The starting design is an 81-residue helical minibinder that lays its first helix across a β-sheet of its target, a HAMP domain-containing histidine kinase from Bacteroidota. Every structure and outcome described here is computed rather than measured.

Target sequence: MIEALSLSVSASMPLSGISLQSFIDHLLYHPLAESLRRSDSQVVNEIPAEFSLRKDEAKIFPVIKELLTVVLMNARKGNITVRAEKFRDIMILEIEDCNNYNGYALDYSLRSLESLARLAGGHISAKGQQQLVSTVSFSFPTA

Starting design: SRRARERRRRELLEDLQQRILSFAEDVFEYKRYLREVAATGGGGRTREEIRDKIEEHLRSLARKSVAIVEAQIKVVEALLE

The two are predicted to dock like this:
Amino acid sequence: MIEALSLSVSASMPLSGISLQSFIDHLLYHPLAESLRRSDSQVVNEIPAEFSLRKDEAKIFPVIKELLTVVLMNARKGNITVRAEKFRDIMILEIEDCNNYNGYALDYSLRSLESLARLAGGHISAKGQQQLVSTVSFSFPTA
Amino acid sequence: SRRARERRRRELLEDLQQRILSFAEDVFEYKRYLREVAATGGGGRTREEIRDKIEEHLRSLARKSVAIVEAQIKVVEALLE
Repeated sequence: MIEALSLSVSASMPLSGISLQSFIDHLLYHPLAESLRRSDSQVVNEIPAEFSLRKDEAKIFPVIKELLTVVLMNARKGNITVRAEKFRDIMILEIEDCNNYNGYALDYSLRSLESLARLAGGHISAKGQQQLVSTVSFSFPTA
Repeated sequence: SRRARERRRRELLEDLQQRILSFAEDVFEYKRYLREVAATGGGGRTREEIRDKIEEHLRSLARKSVAIVEAQIKVVEALLE
């Protein structure tokens, strides 16, 4: 998938990045569709269309995929919103579930991803794991 | 040795990066809270509740600011060796 997206972008716009919005939409449509269905969850992608990642930021995509996987695996009738903001040269991706089911399981699952995020140059944090609204954040530098 | 100093410097810079990212996340969350309060006129929150939440955010930002400075000092000390 990432290679196919990279090839497509390279063929039409060799210097352009990969749309973060499109990457999230693709994940929800194809590799994570079963997880979405099994959890009976809804995901709204609020990432601005202009946000893109360069090809040399490829280490970030596996982290984002695993993060969304973990959130969906631990969701039950989740009401999930995916957002992103750019603060200077830092991208912050947020995955918020307003119907948080099991914050302990989420916390446990996130521990294995923290080192993966660090190796990619990013940082994962979570808030509200014991609340109805939980938020997982993944921040990373962009070029 | 030169290799050991270079590895240590790289590790200190990576730690500084992690602390900067953690701080940026808190800045974003605080900005979002302020926008929400302004947009909803408080949204049914009392003045005391808004003040307490702002103080909570500011304490977290202050703590993380100190952590950044401490990490920066370590980087500078390593460069002067």

Residues cited with numbers above 81 belong to the target, and all others to the binder. At one end of the interface, Gln18 meets target Arg118, Gly122 and His123, while Leu21 nestles between Ile90 and Pro141. In the middle, Glu25 hydrogen-bonds to polar side chains of the sheet, and Ala24 and Phe28 rest on Ile90 and Ile92. At the other end, Glu29, Arg32 and Arg35 form salt bridges. Each mutant is compared with the working design, the best sequence up to that point.

The first mutant has methionine in place of Gln17, which grazes target Pro141, and phenylalanine in place of Leu21, which is surrounded by Ile90, Gly122, His123, Ser139, Phe140 and Pro141. Owing to these replacements, the modelled complex weakens greatly. No reliable binding pose emerges. The ring may be too large for the leucine's niche, although the two changes cannot be separated.

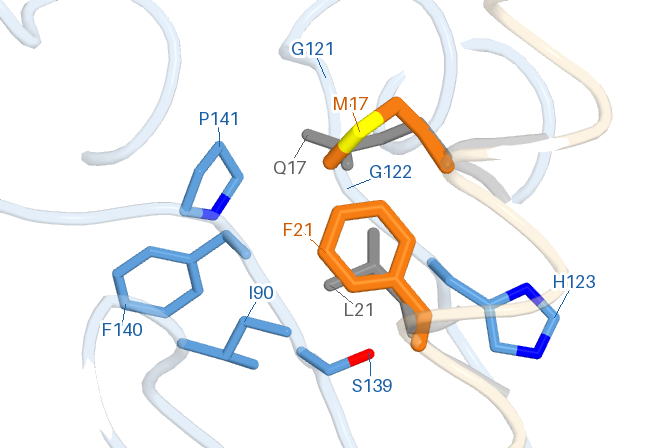
Methionine in place of Gln17 and phenylalanine in place of Leu21 near Ile90, His123 and Pro141, with old side chains gray, new ones orange and target residues blue. Dashes in these pictures mark polar contacts in a single prediction; the discussion ignores those that don't recur across predictions.

The next has glutamate in place of Asp15, which makes no lasting contact, and aspartate in place of Gln18, which touches target Arg118 and His123 and bonds to the Gly122 backbone. Checked in silico, it looks like a severe downgrade. The binder cannot be placed with confidence; possibly aspartate is too short, and lacks the amide donor, to stand in for glutamine.

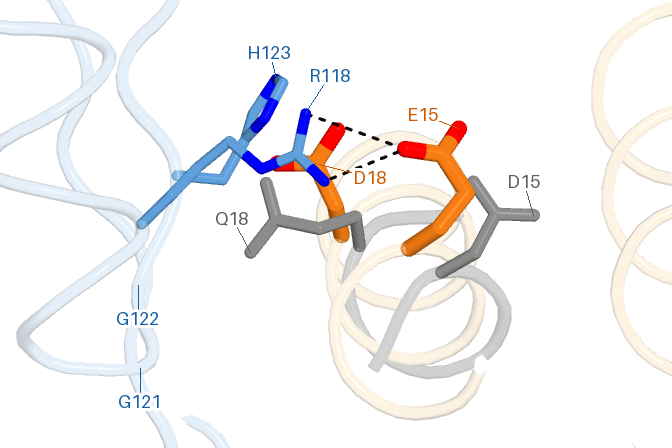
Glutamate in place of Asp15 and aspartate in place of Gln18, with target Arg118, Gly122 and His123.

Valine in place of Ala24, which rests on target Ile90, is paired with glutamine in place of Glu25, which bonds to His123, Ser125 and Ser139. Under this pair, the interface is predicted to be neither stronger nor weaker. Val24 reaches Phe87 and Ile92, and Gln25 keeps the serine bonds while touching Ser137, but the added contacts bring no net benefit.

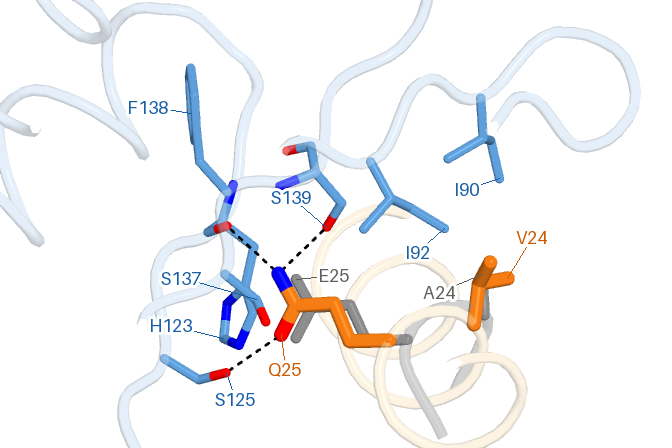
Valine in place of Ala24 and glutamine in place of Glu25, near target Ile90, Ile92 and Ser139.

Another mutant has methionine in place of Phe28, which lies on target Glu85 and Ile92, and glutamine in place of Arg32, which pairs with Glu94 near Arg83. With these replacements, the modelled complex holds about as before. Met28 keeps both contacts and adds Glu94, while Gln32 disengages. Losing the salt bridge may be offset by relief of the repulsion from Arg83.

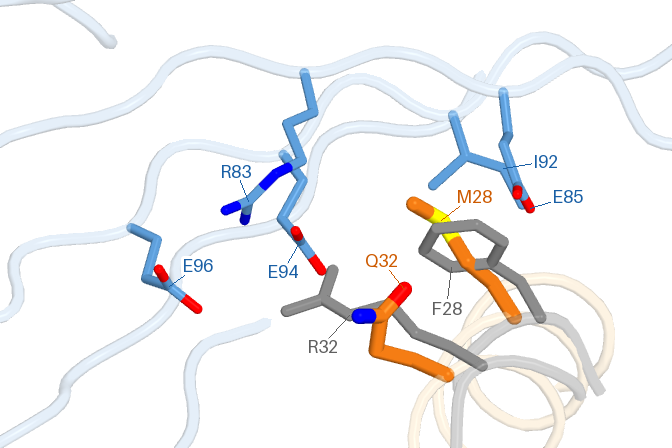
Methionine in place of Phe28 and glutamine in place of Arg32, near target Arg83, Ile92 and Glu94.

Glutamine in place of Glu25, the partner of target His123, Ser125 and Ser139, is then tried alone. In silico it looks like an upgrade, and it enters the working design. Gln25 bonds to both serines and the His123 backbone, and new hydrogen bonds join Gln18 to His123 and the Leu21 backbone to Ser139. A neutral side chain is probably cheaper to bury here than a carboxylate. By inference, Val24 masks this gain in the earlier pair.

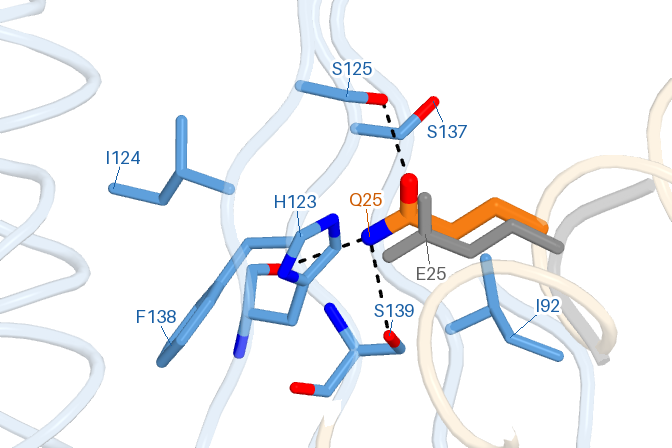
Glutamine in place of Glu25, near target His123, Ser125 and Ser139.

Glutamate in place of Arg35, which pairs with target Glu85, comes with glutamate in place of Ala78, a second-helix residue with no stable contact. Under these replacements, the predicted interface is about as strong as before. Neither glutamate engages the target, which suggests that this peripheral salt bridge contributes little.

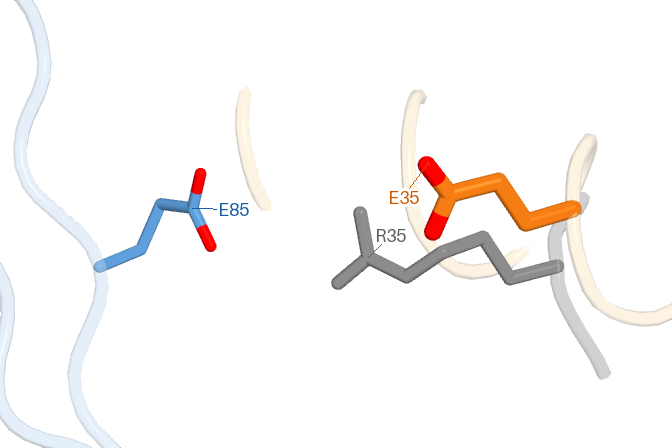
Glutamate in place of Arg35, with target Glu85.

Lysine in place of Arg32 alters a residue that bridges target Glu94 and Glu96, close to Arg83. Owing to this replacement, the modelled complex strengthens, and Lys32 is carried forward. Lysine keeps the same partners and the same unfavorable neighbor, so the contacts do not explain the gain.

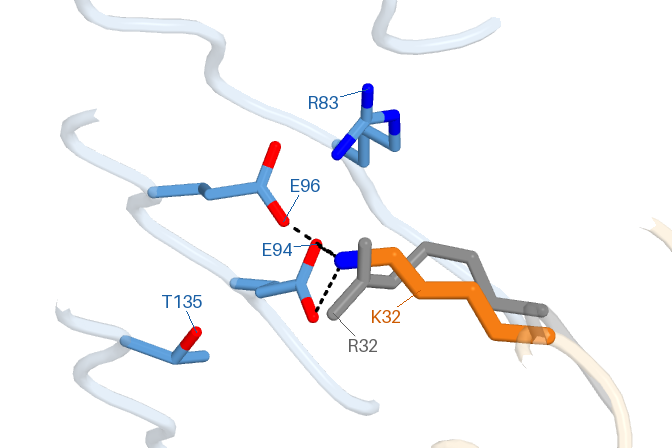
Lysine in place of Arg32, near target Arg83, Glu94 and Glu96.

The following mutant has arginine in place of Lys31, which in the working design pairs with target Glu85 and leans on Phe87. Checked computationally, it looks like a downgrade. Arg31 retains the salt bridge but leaves Phe87, a loss that may matter in this sequence context.

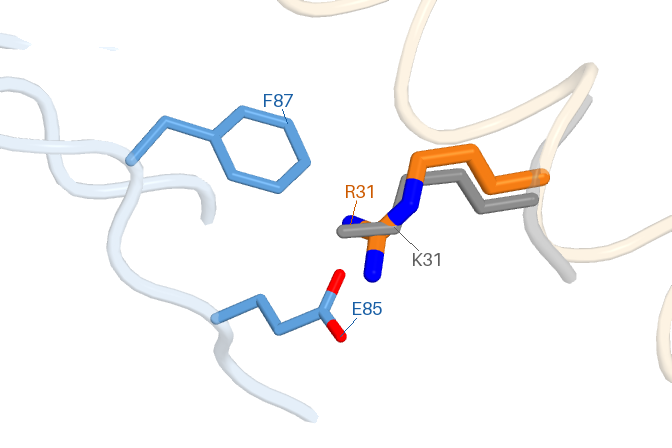
Arginine in place of Lys31, near target Glu85 and Phe87.

Isoleucine in place of Gln25, which bonds to target His123, Ser125 and Ser139, is combined with valine in place of Phe28, now touching Glu85, Phe87, Ile92 and Glu94. Under these replacements, the interface is predicted to become stronger, and both join the working design. Ile25 gives up the hydrogen bonds and fits against Ile92, Ser137 and Ser139, while Val28 keeps Glu85 and Ile92. The middle of the sheet seems to suit compact nonpolar side chains, though neither replacement can claim the gain alone.

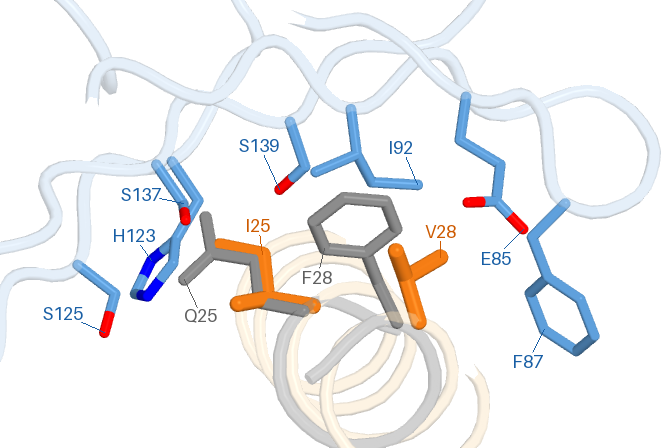
Isoleucine in place of Gln25 and valine in place of Phe28, near target Glu85, Ile92 and Ser139.

Next come methionine in place of Ile25, which sits on target Ile92, Ser137 and Ser139, and methionine in place of Arg35, a partner of Glu85. Owing to the pair, the modelled complex weakens sharply. Met25 leaves Ile92 and extends toward His123, Ser125 and Phe138, Met35 makes no lasting contact, and Lys32 loses Glu96. Since Arg35 proved replaceable earlier, the altered packing at position 25 is the likelier cause.

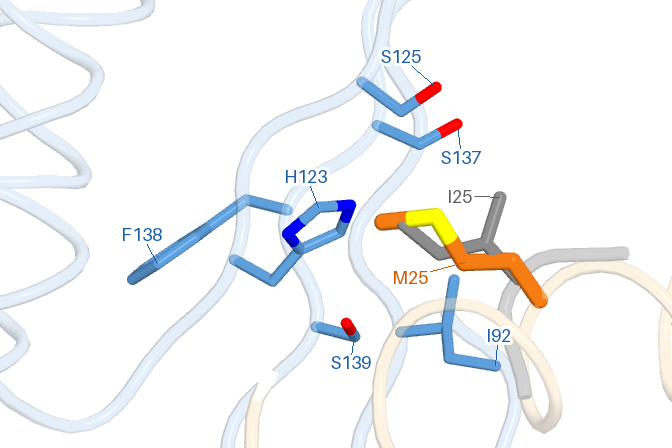
Methionine in place of Ile25, near target Ile92, His123 and Ser125.

Arginine in place of Lys32, which bridges target Glu94 and Glu96, restores the starting residue. In silico this looks like a wash, and lysine stays. Arg32 pairs with Glu85 and Glu94, Lys31 loses Glu85, and Asp26 gains Lys127. The charges appear to trade partners evenly, so lysine's earlier advantage may depend on its neighbors.

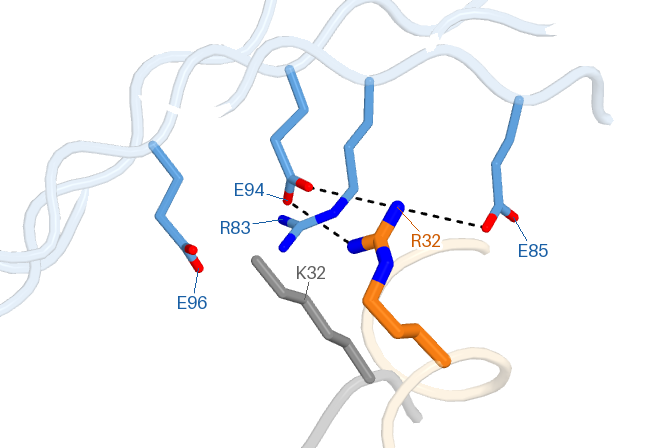
Arginine in place of Lys32, near target Glu85, Glu94 and Glu96.

Histidine in place of Leu21 changes only the residue in the niche lined by target Ile90, His123 and Pro141. Under this replacement, the interface is expected to become much weaker. His21 bonds to Ser139 and the Gly121 backbone but loses Ile90 and Pro141. Polar bonds apparently cannot repay the loss of nonpolar packing here.

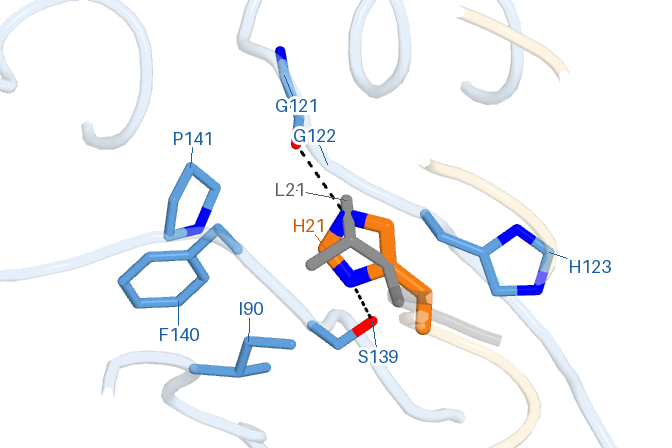
Histidine in place of Leu21, near target Ile90, Gly121, Ser139 and Pro141.

Alanine in place of Glu29 shortens a side chain that pairs with target Lys127 and lies near Glu94. With this replacement, the modelled complex stays much as it was, and the working design is unchanged. Ala29 only brushes Lys127; an attraction and a repulsion vanish together and may cancel.

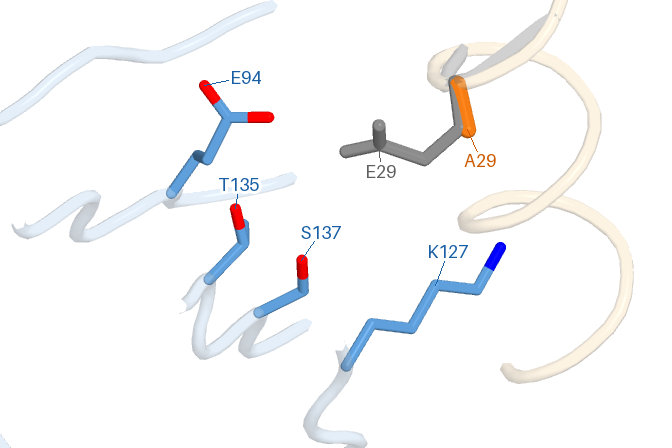
Alanine in place of Glu29, near target Glu94 and Lys127.

Alanine in place of Glu29, the partner of target Lys127, is then combined with arginine in place of Lys31, a partner of Glu85. Checked in silico, the combination looks like an upgrade, and both are kept. Arg31 holds Glu85 and adds a hydrogen bond to the Lys86 backbone, while Asp26 takes over Lys127. Neither replacement helps when tried singly, so they may cooperate. However, the earlier arginine mutant still carries Gln25 and Phe28, and the changed surroundings could also be responsible.

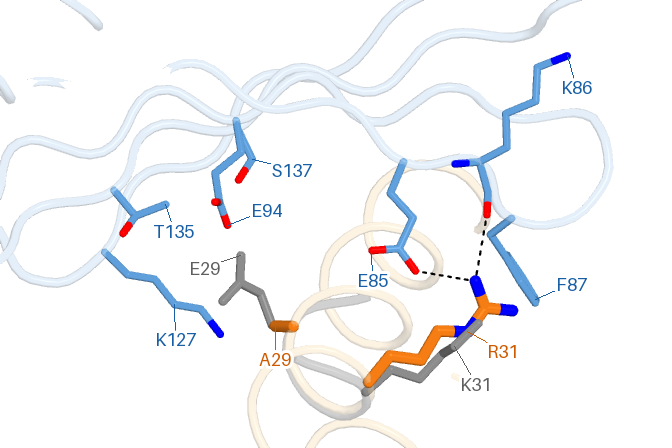
Alanine in place of Glu29 and arginine in place of Lys31, near target Glu85, Lys86 and Lys127.

Aspartate in place of Gln17, which skims target Gly121 and Pro141, accompanies phenylalanine in place of Leu21, the occupant of the niche beside Ile90. Owing to these replacements, the predicted complex weakens greatly. Asp17 finds no partner, Phe21 gains Gly121 but no longer lies against Ser139 and Phe140, and Asp26 loses Lys127. A poorly seated ring is a plausible cause, though the aspartate may contribute.

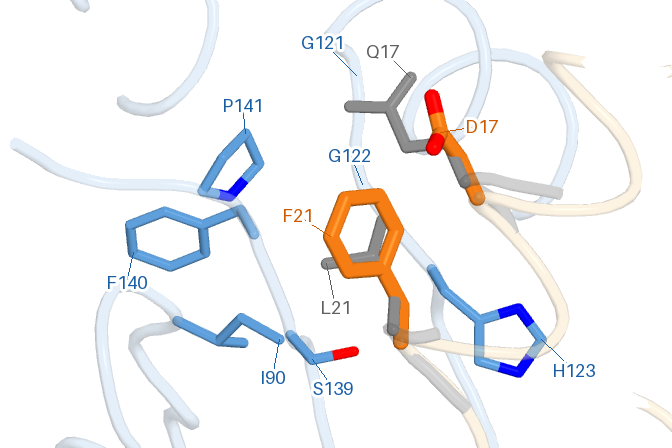
Aspartate in place of Gln17 and phenylalanine in place of Leu21, near target Gly121, Phe140 and Pro141.

Histidine in place of Ser22, which touches target His123, is tried with lysine in place of Arg35, which pairs with Glu85. By computation, this looks like a downgrade. His22 bonds to His123 and Lys35 keeps the salt bridge, but Gln18 loses its bond to His123, Ile25 leaves Ile92, and Arg31 parts from Glu85. The bulkier residue at position 22 may disturb the seating of the helix.

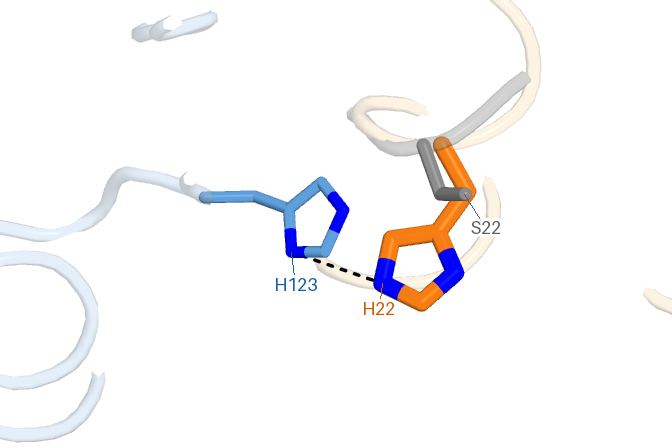
Histidine in place of Ser22, beside target His123.

Valine in place of Ala24, which rests on target Phe87 and Ile90, comes with glutamate in place of Ile25, which covers Ile92, Ser137 and Ser139. Under this pair, the interface is predicted to become far weaker. Val24 keeps alanine's partners, whereas Glu25 abandons Ile92 and recovers its original hydrogen bonds. Burying the charge again is probably the main cost, consistent with the earlier gain from glutamine.

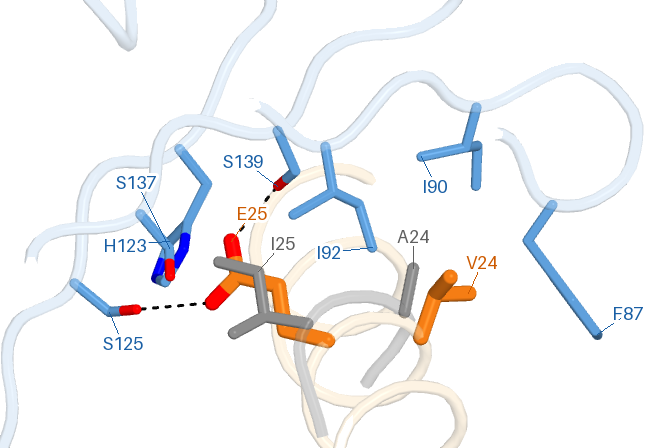
Valine in place of Ala24 and glutamate in place of Ile25, near target Phe87, Ile92 and Ser125.

Leucine in place of Ile20, which scarcely reaches target Ile90, is paired with phenylalanine in place of Leu21, which sits between Ile90 and Pro141. Owing to the two replacements, the modelled complex weakens severely. Phe21 still touches all of leucine's partners, but its backbone bond to Ser139 is gone, Ser22 leaves His123, and Ile25 loses Ser137 and Ser139. The ring may wedge the adjoining turn away from the sheet.

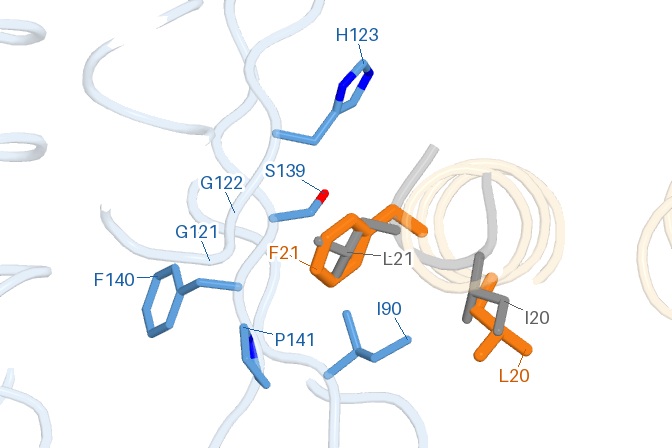
Leucine in place of Ile20 and phenylalanine in place of Leu21, near target Ile90, His123 and Ser139.

Tyrosine in place of Gln17, which lightly touches target Gly121 and Pro141, is combined with asparagine in place of Asp26, the partner of Lys127. Checked in silico, the mutant looks like a downgrade. Tyr17 settles against Pro141, while Asn26 makes no stable contact. The lost salt bridge may outweigh the new packing, although tyrosine could carry a cost of its own.

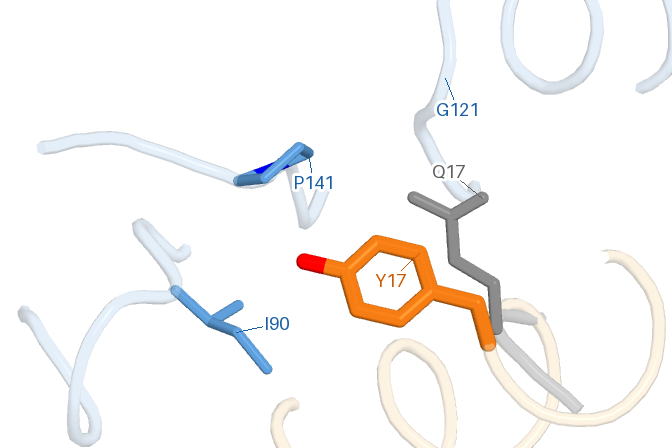
Tyrosine in place of Gln17, near target Ile90, Gly121 and Pro141.

The best design overall therefore has isoleucine in place of Glu25, valine in place of Phe28, alanine in place of Glu29, arginine in place of Lys31 and lysine in place of Arg32. Its interface is modelled with confidence, and it is predicted to bind far better than the starting design.

Final design: SRRARERRRRELLEDLQQRILSFAIDVVAYRKYLREVAATGGGGRTREEIRDKIEEHLRSLARKSVAIVEAQIKVVEALLE

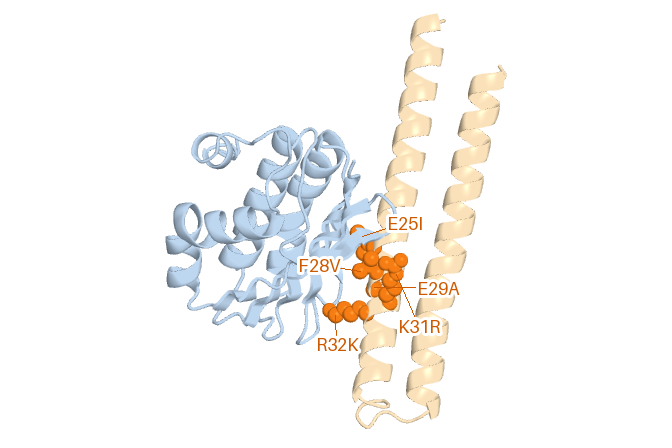
The whole final complex, with the target pale blue, the binder pale orange and the side chains that differ from the start as orange spheres.

The predictions favor a helix with a closely fitted nonpolar center. Position 21 is best served by leucine in the niche between target Ile90 and Pro141, since histidine and every mutant containing phenylalanine there fare much worse. Isoleucine at 25 and valine at 28 together suit the surface around Ile92, while Phe23, Ala24 and Val27 cover Phe87. Glutamate, and probably methionine, are best avoided at 25, and enlarging Ser22 or Ala24 shows no benefit.

Around this center, the predictions favor polar residues matched to the target: glutamine at 18 for Gly122 and His123, aspartate at 26 for Lys127, arginine at 31 (alongside alanine at 29) for Glu85 and the Lys86 backbone, and lysine at 32 for Glu94 and Glu96. These preferences are less certain, because they rest on paired replacements or vary with context, and the salt bridge from position 35 appears dispensable. Extra hydrogen bonds are not expected to help when they come at the expense of the central packing.